# Antibody Fv variants against a Pseudomonas variant SH3 domain-containing protein

Target, a variant SH3 domain-containing protein from Pseudomonas: MKYVVIKSHRSEYPQPICFAKGALLTVGQRFEGHDGWQDWYLCSCQAQTPGWVPAQIIEALGVGQGRAREPYNAHELDVDPGQLIETLRALNGWYWCRRLSNGELGWLPGEVLHLQG

Starting Fv, numbered sequentially along each chain: VH: DVQLQESGPSLVKPSQTLSLTCSVTGDSIEFKTWSWIRKFPGNRLEYMGFVAYKGMTYYNPSLKSRISITRDTSKNQYYLDLNSVTTEDTATYYCANLGFQYWGQGTLVTVSA VL: DIVLTQSPATLSVTPGNSVSLSCRASQSVGKLLHWYQQKSHESPRLLIKYANELVSGIPSRFSGSGSGTDFTLSINSVETEDFGMYFCQQSSGFTPTFGGGTKLEIK

Here is the predicted structure of the unmutated complex.
Amino acid sequence: MKYVVIKSHRSEYPQPICFAKGALLTVGQRFEGHDGWQDWYLCSCQAQTPGWVPAQIIEALGVGQGRAREPYNAHELDVDPGQLIETLRALNGWYWCRRLSNGELGWLPGEVLHLQG
Amino acid sequence: DVQLQESGPSLVKPSQTLSLTCSVTGDSIEFKTWSWIRKFPGNRLEYMGFVAYKGMTYYNPSLKSRISITRDTSKNQYYLDLNSVTTEDTATYYCANLGFQYWGQGTLVTVSA
Amino acid sequence: DIVLTQSPATLSVTPGNSVSLSCRASQSVGKLLHWYQQKSHESPRLLIKYANELVSGIPSRFSGSGSGTDFTLSINSVETEDFGMYFCQQSSGFTPTFGGGTKLEIK
């Protein structure tokens, strides 16, 4: 689906949490999202500052421990109004997006996007 | 650029709730993470917690039963409520962004009868 | 919680001389250790991030080194404006924690 950015967005994480499938995770506090399917956990993965990870990514291995079901990158796009975006996946109110002008990938909150057709 | 400013009472009685406001200018709070940190007499700094996108929170476990951090995106403000305070909660309270690059000026709150 | 121990508690120095401040973590934090300066009646100021990355606008006389559990902040040729408190802070644990501080004062 093709979207246009309607509100600026800037990433706040200089080194966002990122890991490959199978990575071992320390799983911390849970935040329950809207609709019951929007669960986030604060997680750590060696040598990285803790970050929010969607519950769908985490295979539980025991108390406070998990394993990545798939690759995950918490990188967010920096965007300004008028930029064109293709959405590839929706998860917990955020979209994994590709900026059409340069192919860069990253998350954007749905609130900054408007469907263009 | 981004500026943070704490406001609230400077004196709170024991057993009451300490309530502070952080006003943010130069950026929207809606999609970012905002923290409270306090400094005790004797220069000990303690991270208190944060509020983030959609109101997601993290609280220091030492405070979890007494702390609430909330936000109002229409006012571009976020708030600290600390319940059941004692004299041990006397400290300078700071608001700060996620990376602790931007800090408010700090506000001294004294808990005293 | 990850405990950060700073030493010495107080460091007296004549301007122009160089100093090193120590921070030791109770468990490995990798390179997730950051340094702050706080002068009287001011908010903390970030100096060094990720053990050794100098923050933009901070004088080059400041540098950081270390990884794991042992970290050092170095100030080459201390200037009068450098006197104040210095704190380390780790971002490896779920709860960030700070060291107890080192006071840098004029000899």

All structures and binding outcomes here are computational predictions, and none has been measured.

## 1. Light-chain p.Gly93Leu

Light-chain Gly93, in CDR-L3, only grazes target Pro50. By prediction, p.Gly93Leu is a large loss for binding, and the parent (the best design so far) is kept. The variant cannot be placed reliably on the target. Leucine may crowd this spot or disturb a loop shape that needs glycine.

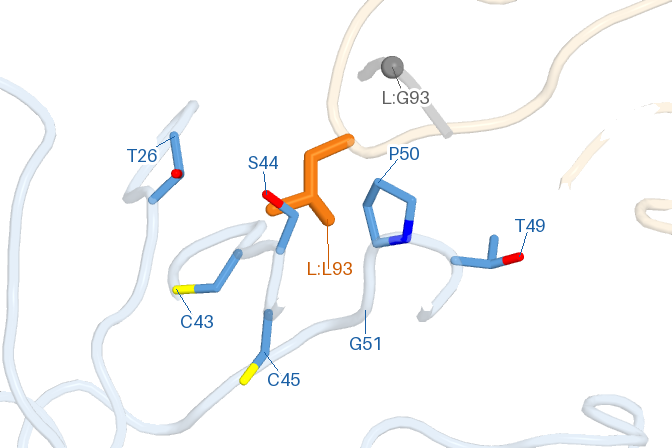
Light-chain p.Gly93Leu overlaid on the parent's pose, with the old side chain gray, the new one orange and target residues, including Thr49 and Pro50, blue. In every panel, a dashed line is a polar contact in that particular model; only those that persist from model to model count as bonds in the text.

## 2. Heavy-chain p.Lys54Tyr

Heavy-chain Lys54, in CDR-H2, forms a salt bridge with target Glu111. In the p.Lys54Tyr variant, the predicted bond with the target is stronger, and this design becomes the parent. Tyr54 lies against target Phe31, Trp37 and Trp94 and hydrogen-bonds to Trp94. Joining this aromatic cluster probably more than repays the lost salt bridge.

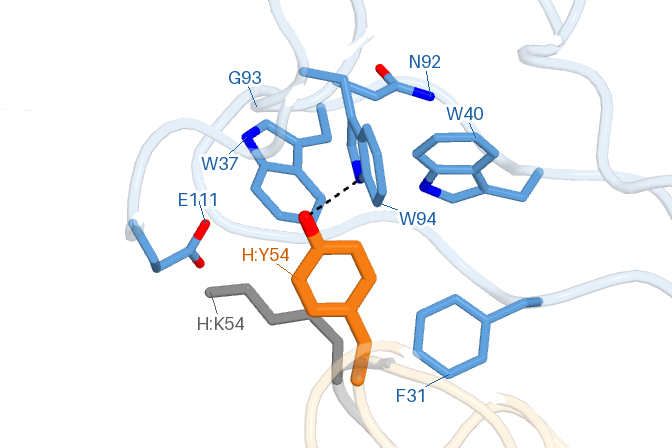
Heavy-chain p.Lys54Tyr with target Phe31, Trp37, Trp94 and Glu111.

## 3. Heavy-chain p.Tyr58Val

Heavy-chain Tyr58, in CDR-H2, rests on target Leu42. Once p.Tyr58Val is introduced, the modelled interaction persists about unaltered, so the parent stays. Val58 touches target Leu42 and Trp52, and the heavy-chain Thr57 backbone gains a hydrogen bond to target Gln29. A smaller hydrophobic side chain appears sufficient here.

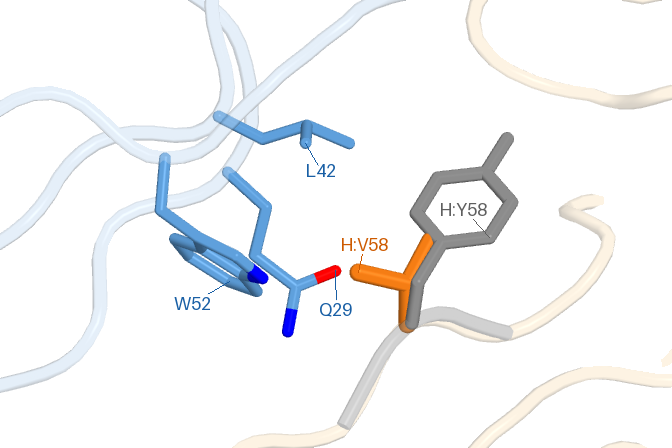
Heavy-chain p.Tyr58Val with target Gln29, Leu42 and Trp52.

## 4. Heavy-chain p.Tyr54Arg

Heavy-chain Tyr54 contacts target Phe31, Trp37 and Trp94, hydrogen-bonding to the last. Edited by p.Tyr54Arg, the binder is expected to bind about as strongly, and tyrosine is retained. Arg54 lies against target Trp37 and restores the Glu111 salt bridge. Heavy-chain Tyr53 also regains packing and a hydrogen bond with Glu111, and heavy-chain Phe31 meets target Val112. These gains plausibly offset the lost aromatic contacts.

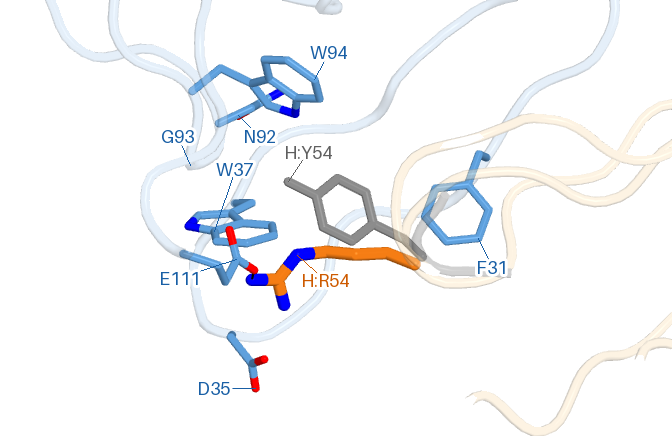
Heavy-chain p.Tyr54Arg with target Phe31, Trp37, Trp94 and Glu111.

## 5. Heavy-chain p.Met56Leu

Heavy-chain Met56, in CDR-H2, nestles against target Phe31, Trp40 and Trp52. What p.Met56Leu produces is weaker predicted binding, so the edit is dropped. Leu56 touches Trp37 in place of Trp40, and heavy-chain Tyr54 loses target Phe31. Flexible, unbranched methionine probably fits among these rings better.

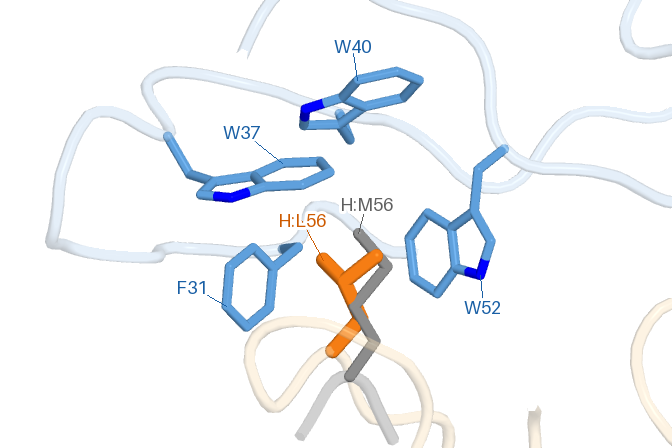
Heavy-chain p.Met56Leu with target Phe31, Trp37, Trp40 and Trp52.

## 6. Heavy-chain p.Lys32Tyr

Heavy-chain Lys32, in CDR-H1, lies along target Arg10 and Glu12. The computed effect of p.Lys32Tyr on binding is strongly unfavorable, and the parent stands. Tyr32 still touches Glu12 and hydrogen-bonds to the Arg10 backbone, while heavy-chain Tyr54 gains packing and a hydrogen bond with target Asn92. These contacts do not explain the loss, but removing a positive charge near Glu12 might.

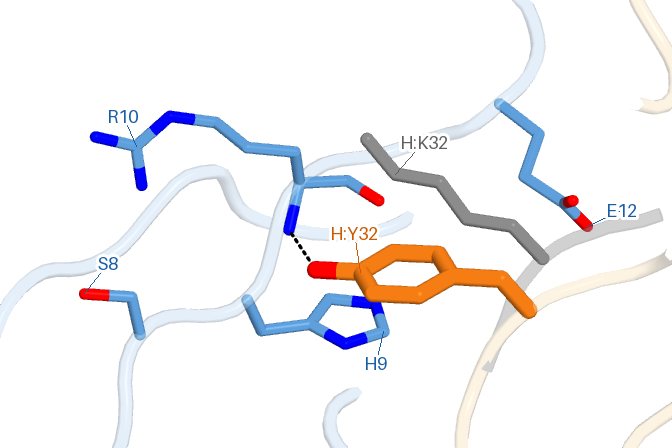
Heavy-chain p.Lys32Tyr with target Arg10 and Glu12.

## 7. Heavy-chain p.Gly99Val

Heavy-chain Gly99, in CDR-H3, has no consistent contact with the target. By prediction, p.Gly99Val is a gain for binding, and it is carried forward. Val99 reaches target Pro14. It likely adds a little nonpolar contact and may also stiffen the loop.

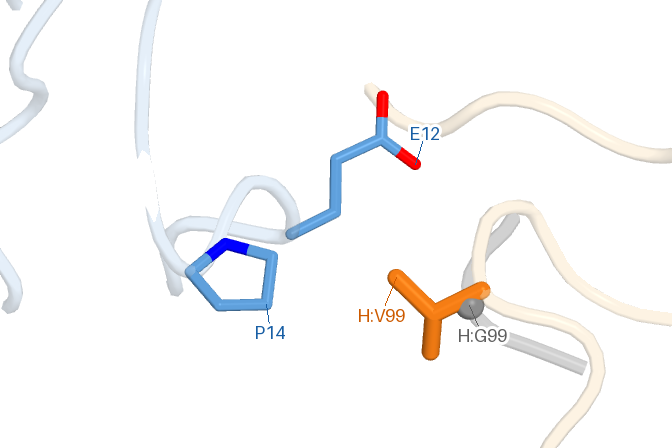
Heavy-chain p.Gly99Val with target Glu12 and Pro14.

## 8. Heavy-chain p.Tyr54Ile

Heavy-chain Tyr54 spans target Phe31, Trp37 and Trp94, with a hydrogen bond to Trp94. In the p.Tyr54Ile variant, the predicted bond with the target is weaker than in the parent, which is kept. Ile54 retains only Phe31. Tyrosine and arginine both reach Trp37 and make a polar interaction, suggesting that hydrophobicity alone is insufficient.

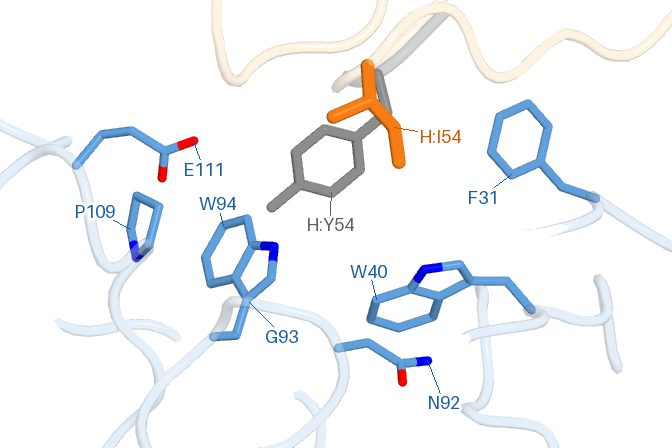
Heavy-chain p.Tyr54Ile with target Phe31, Trp40 and Trp94.

## 9. Heavy-chain p.Lys32Gln

Heavy-chain Lys32 contacts target Arg10 and Glu12. Once p.Lys32Gln is introduced, the modelled interaction weakens sharply, so lysine stays. No dependable binding arrangement emerges. Both bulky tyrosine and slender glutamine fare badly, which points to lysine's charge as important, although it forms no salt bridge in the model.

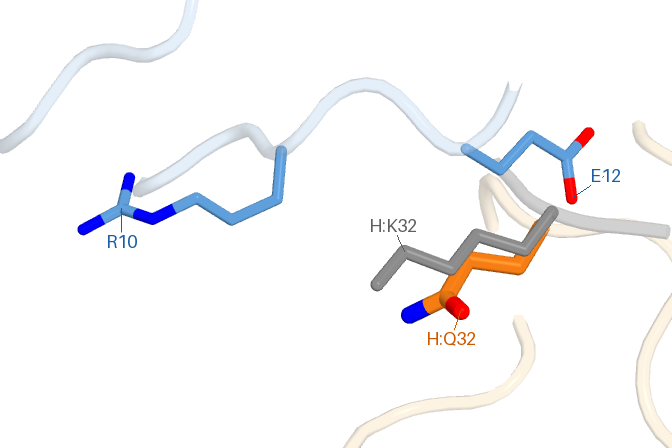
Heavy-chain p.Lys32Gln overlaid on the parent's pose, with target Arg10 and Glu12.

## 10. Heavy-chain p.Ala52Ser/p.Leu98Ile

Heavy-chain Ala52, in CDR-H2, brushes target Trp52, and heavy-chain Leu98, in CDR-H3, sits against target Glu12 and Tyr13. Edited by p.Ala52Ser/p.Leu98Ile, the binder is expected to bind more strongly, and both edits enter the parent. The new residues keep the same partners. Heavy-chain Tyr53 gains target Trp40, while heavy-chain Val99 eases away from Pro14. A subtle repacking may be responsible, but neither edit can be credited alone.

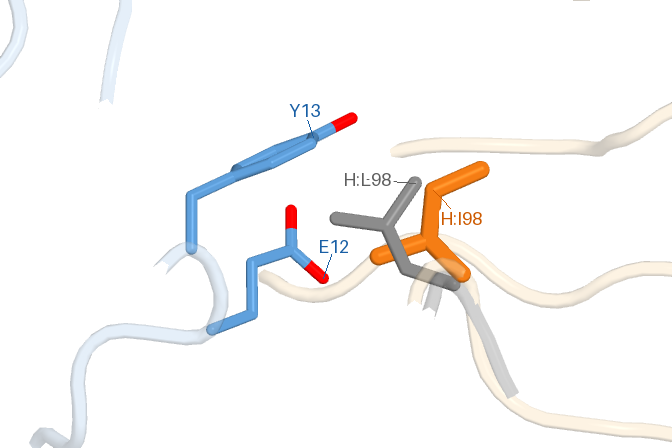
Heavy-chain p.Leu98Ile with target Glu12 and Tyr13.

## 11. Heavy-chain p.Gly55Tyr/light-chain p.Leu32Asn

Heavy-chain Gly55, in CDR-H2, skims target Phe31, and light-chain Leu32, in CDR-L1, rests on target Ala47 and Gln48. What the two edits produce is weaker predicted binding, and neither is kept. Tyr55 still makes only marginal contact, while Asn32 hydrogen-bonds to target Thr49 and the Ala47 backbone. Light-chain Ser92 and heavy-chain Thr57 gain hydrogen bonds too, but heavy-chain Phe50 and Tyr53 lose target Leu42 and Trp40, respectively. Lost packing may outweigh the polar gains, though the edits' effects cannot be separated.

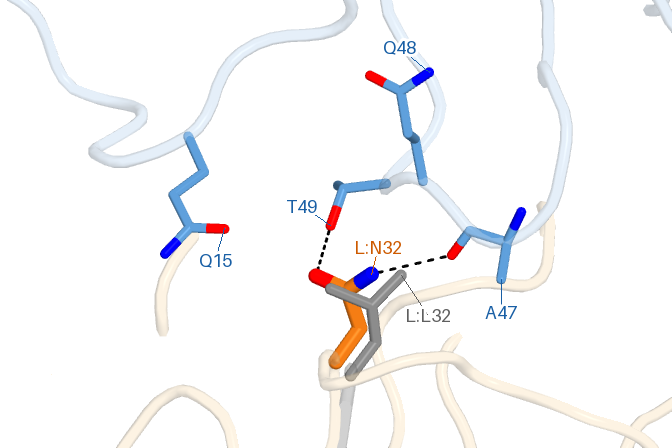
Light-chain p.Leu32Asn with target Ala47, Gln48 and Thr49.

## 12. Heavy-chain p.Val99Asn

Heavy-chain Val99 now only lightly touches target Glu12, Tyr13 and Pro14. The computed effect of p.Val99Asn on binding is unfavorable, so valine remains. Asn99 grazes Glu12 alone, and heavy-chain Tyr53 loses target Trp40. Valine outperforms both glycine and asparagine, perhaps through nonpolar bulk or loop shaping.

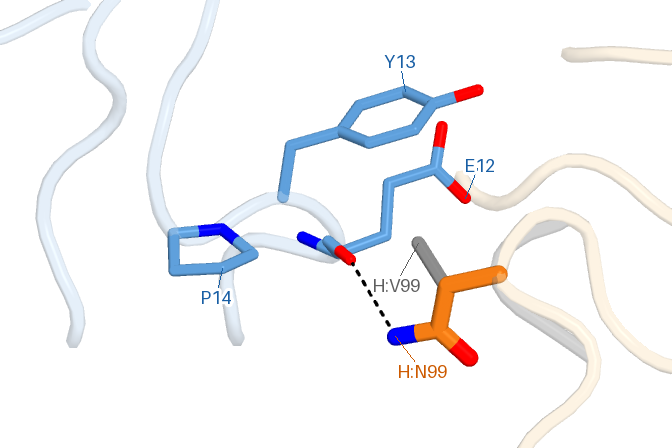
Heavy-chain p.Val99Asn with target Glu12, Tyr13 and Pro14.

## 13. Heavy-chain p.Tyr58Trp

Heavy-chain Tyr58 leans on target Leu42. By prediction, p.Tyr58Trp is a large loss for binding, and the parent is unchanged. The complex cannot be modelled with confidence. Since valine is tolerated here, the likely problem is too little room for an indole ring.

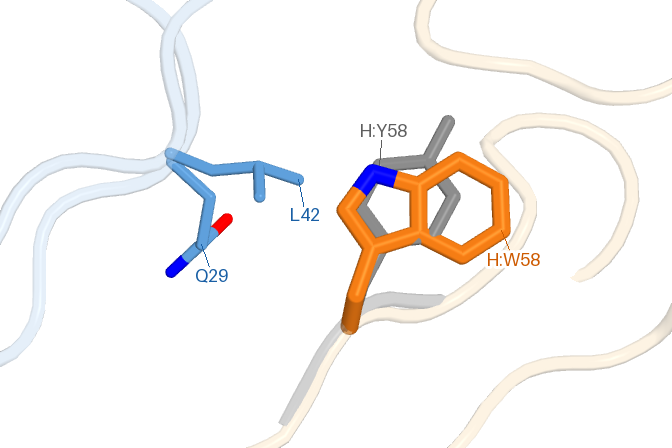
Heavy-chain p.Tyr58Trp overlaid on the parent's pose, with target Gln29 and Leu42.

## 14. Light-chain p.Leu32Ile

Light-chain Leu32 contacts target Ala47 and Gln48. In the p.Leu32Ile variant, the predicted bond with the target is about as strong as in the parent, which is retained. Ile32 keeps only Gln48, and light-chain Ser91 loses a hydrogen bond to target Thr49. The site seems to accept either aliphatic shape.

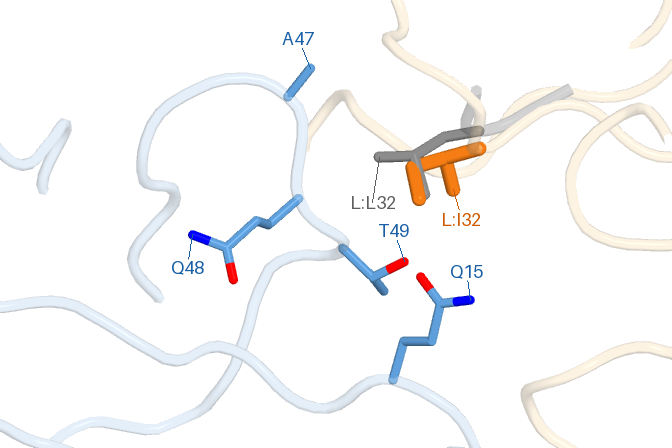
Light-chain p.Leu32Ile with target Ala47, Gln48 and Thr49.

## 15. Heavy-chain p.Phe50Trp

Heavy-chain Phe50, in CDR-H2, packs against target Leu42 and Trp52. Once p.Phe50Trp is introduced, the modelled interaction weakens greatly, and the edit is discarded. Trp50 keeps both partners, but heavy-chain Tyr53 loses target Trp40, and heavy-chain Glu30 approaches the like-charged target Glu111. The larger ring may push the binder out of its preferred seating.

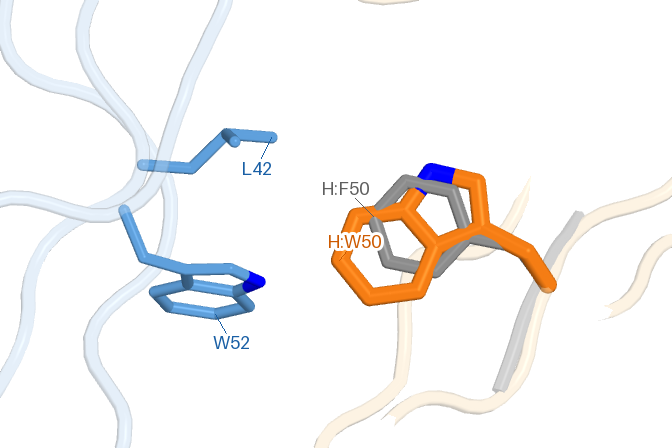
Heavy-chain p.Phe50Trp with target Leu42 and Trp52.

## 16. Heavy-chain p.Ile98Thr

Heavy-chain Ile98 lies against target Glu12 and Tyr13. Edited by p.Ile98Thr, the binder is expected to bind less strongly, so isoleucine stays. Thr98 keeps both contacts and adds a hydrogen bond to Tyr13. That bond probably fails to repay the lost nonpolar surface and the cost of stripping water from a hydroxyl.

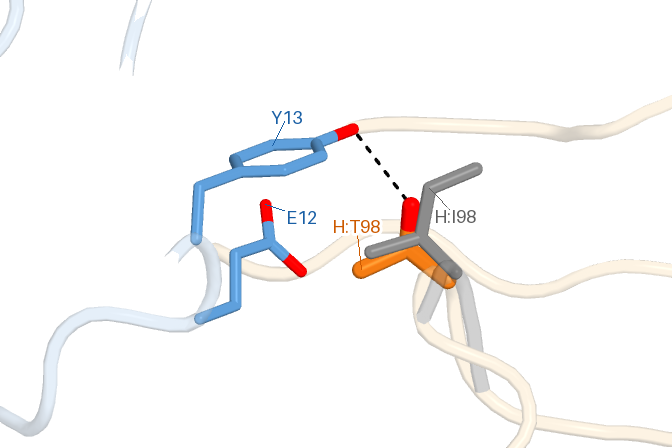
Heavy-chain p.Ile98Thr with target Glu12 and Tyr13.

## The best design and what the target favors

The best design is variant 10, carrying heavy-chain p.Ala52Ser/p.Lys54Tyr/p.Leu98Ile/p.Gly99Val. Its interface is confidently modelled, and its predicted binding is far better than that of the starting Fv.

Final sequence: VH: DVQLQESGPSLVKPSQTLSLTCSVTGDSIEFKTWSWIRKFPGNRLEYMGFVSYYGMTYYNPSLKSRISITRDTSKNQYYLDLNSVTTEDTATYYCANIVFQYWGQGTLVTVSA VL: DIVLTQSPATLSVTPGNSVSLSCRASQSVGKLLHWYQQKSHESPRLLIKYANELVSGIPSRFSGSGSGTDFTLSINSVETEDFGMYFCQQSSGFTPTFGGGTKLEIK

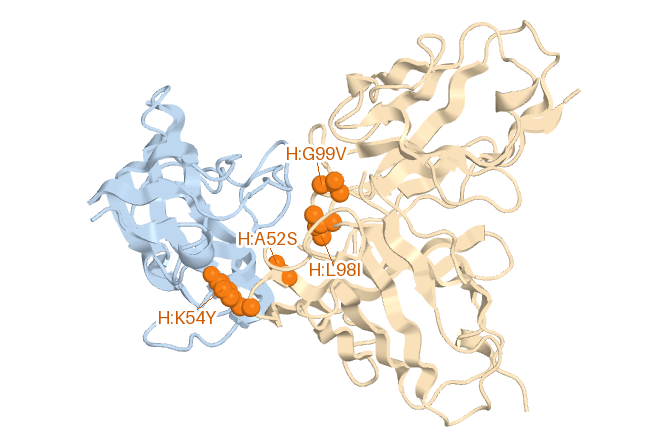
The whole final complex, with the target pale blue, the binder pale orange and side chains that differ from the start as orange spheres.

The predictions favor close packing of CDR-H2 against target Phe31, Trp37, Trp40, Leu42, Trp52 and Trp94. Heavy-chain position 54 prefers a long side chain that reaches Trp37 and makes a polar interaction, as tyrosine and arginine do. Flexible methionine suits heavy-chain position 56, phenylalanine suits 50, and either tyrosine or valine suits 58.

Along target Arg10 to Pro14, they favor lysine at heavy-chain position 32 and branched nonpolar residues at 98 and 99. In the light chain, leucine or isoleucine serves at position 32, and glycine is preferred to leucine at 93.

Other modelled anchors are not edited directly. Heavy-chain Glu30 pairs with target Lys7, and heavy-chain Thr33 hydrogen-bonds to target Glu12. Light-chain Ser91 hydrogen-bonds to target Thr49, and light-chain Phe94 covers the patch around target Leu42 and Pro50.

The predictions argue most strongly against tryptophan at heavy-chain 50 or 58, leucine at light-chain 93, and neutral replacements for heavy-chain Lys32. They also disfavor small polar residues at heavy-chain 98 and 99, even where a hydrogen bond is gained.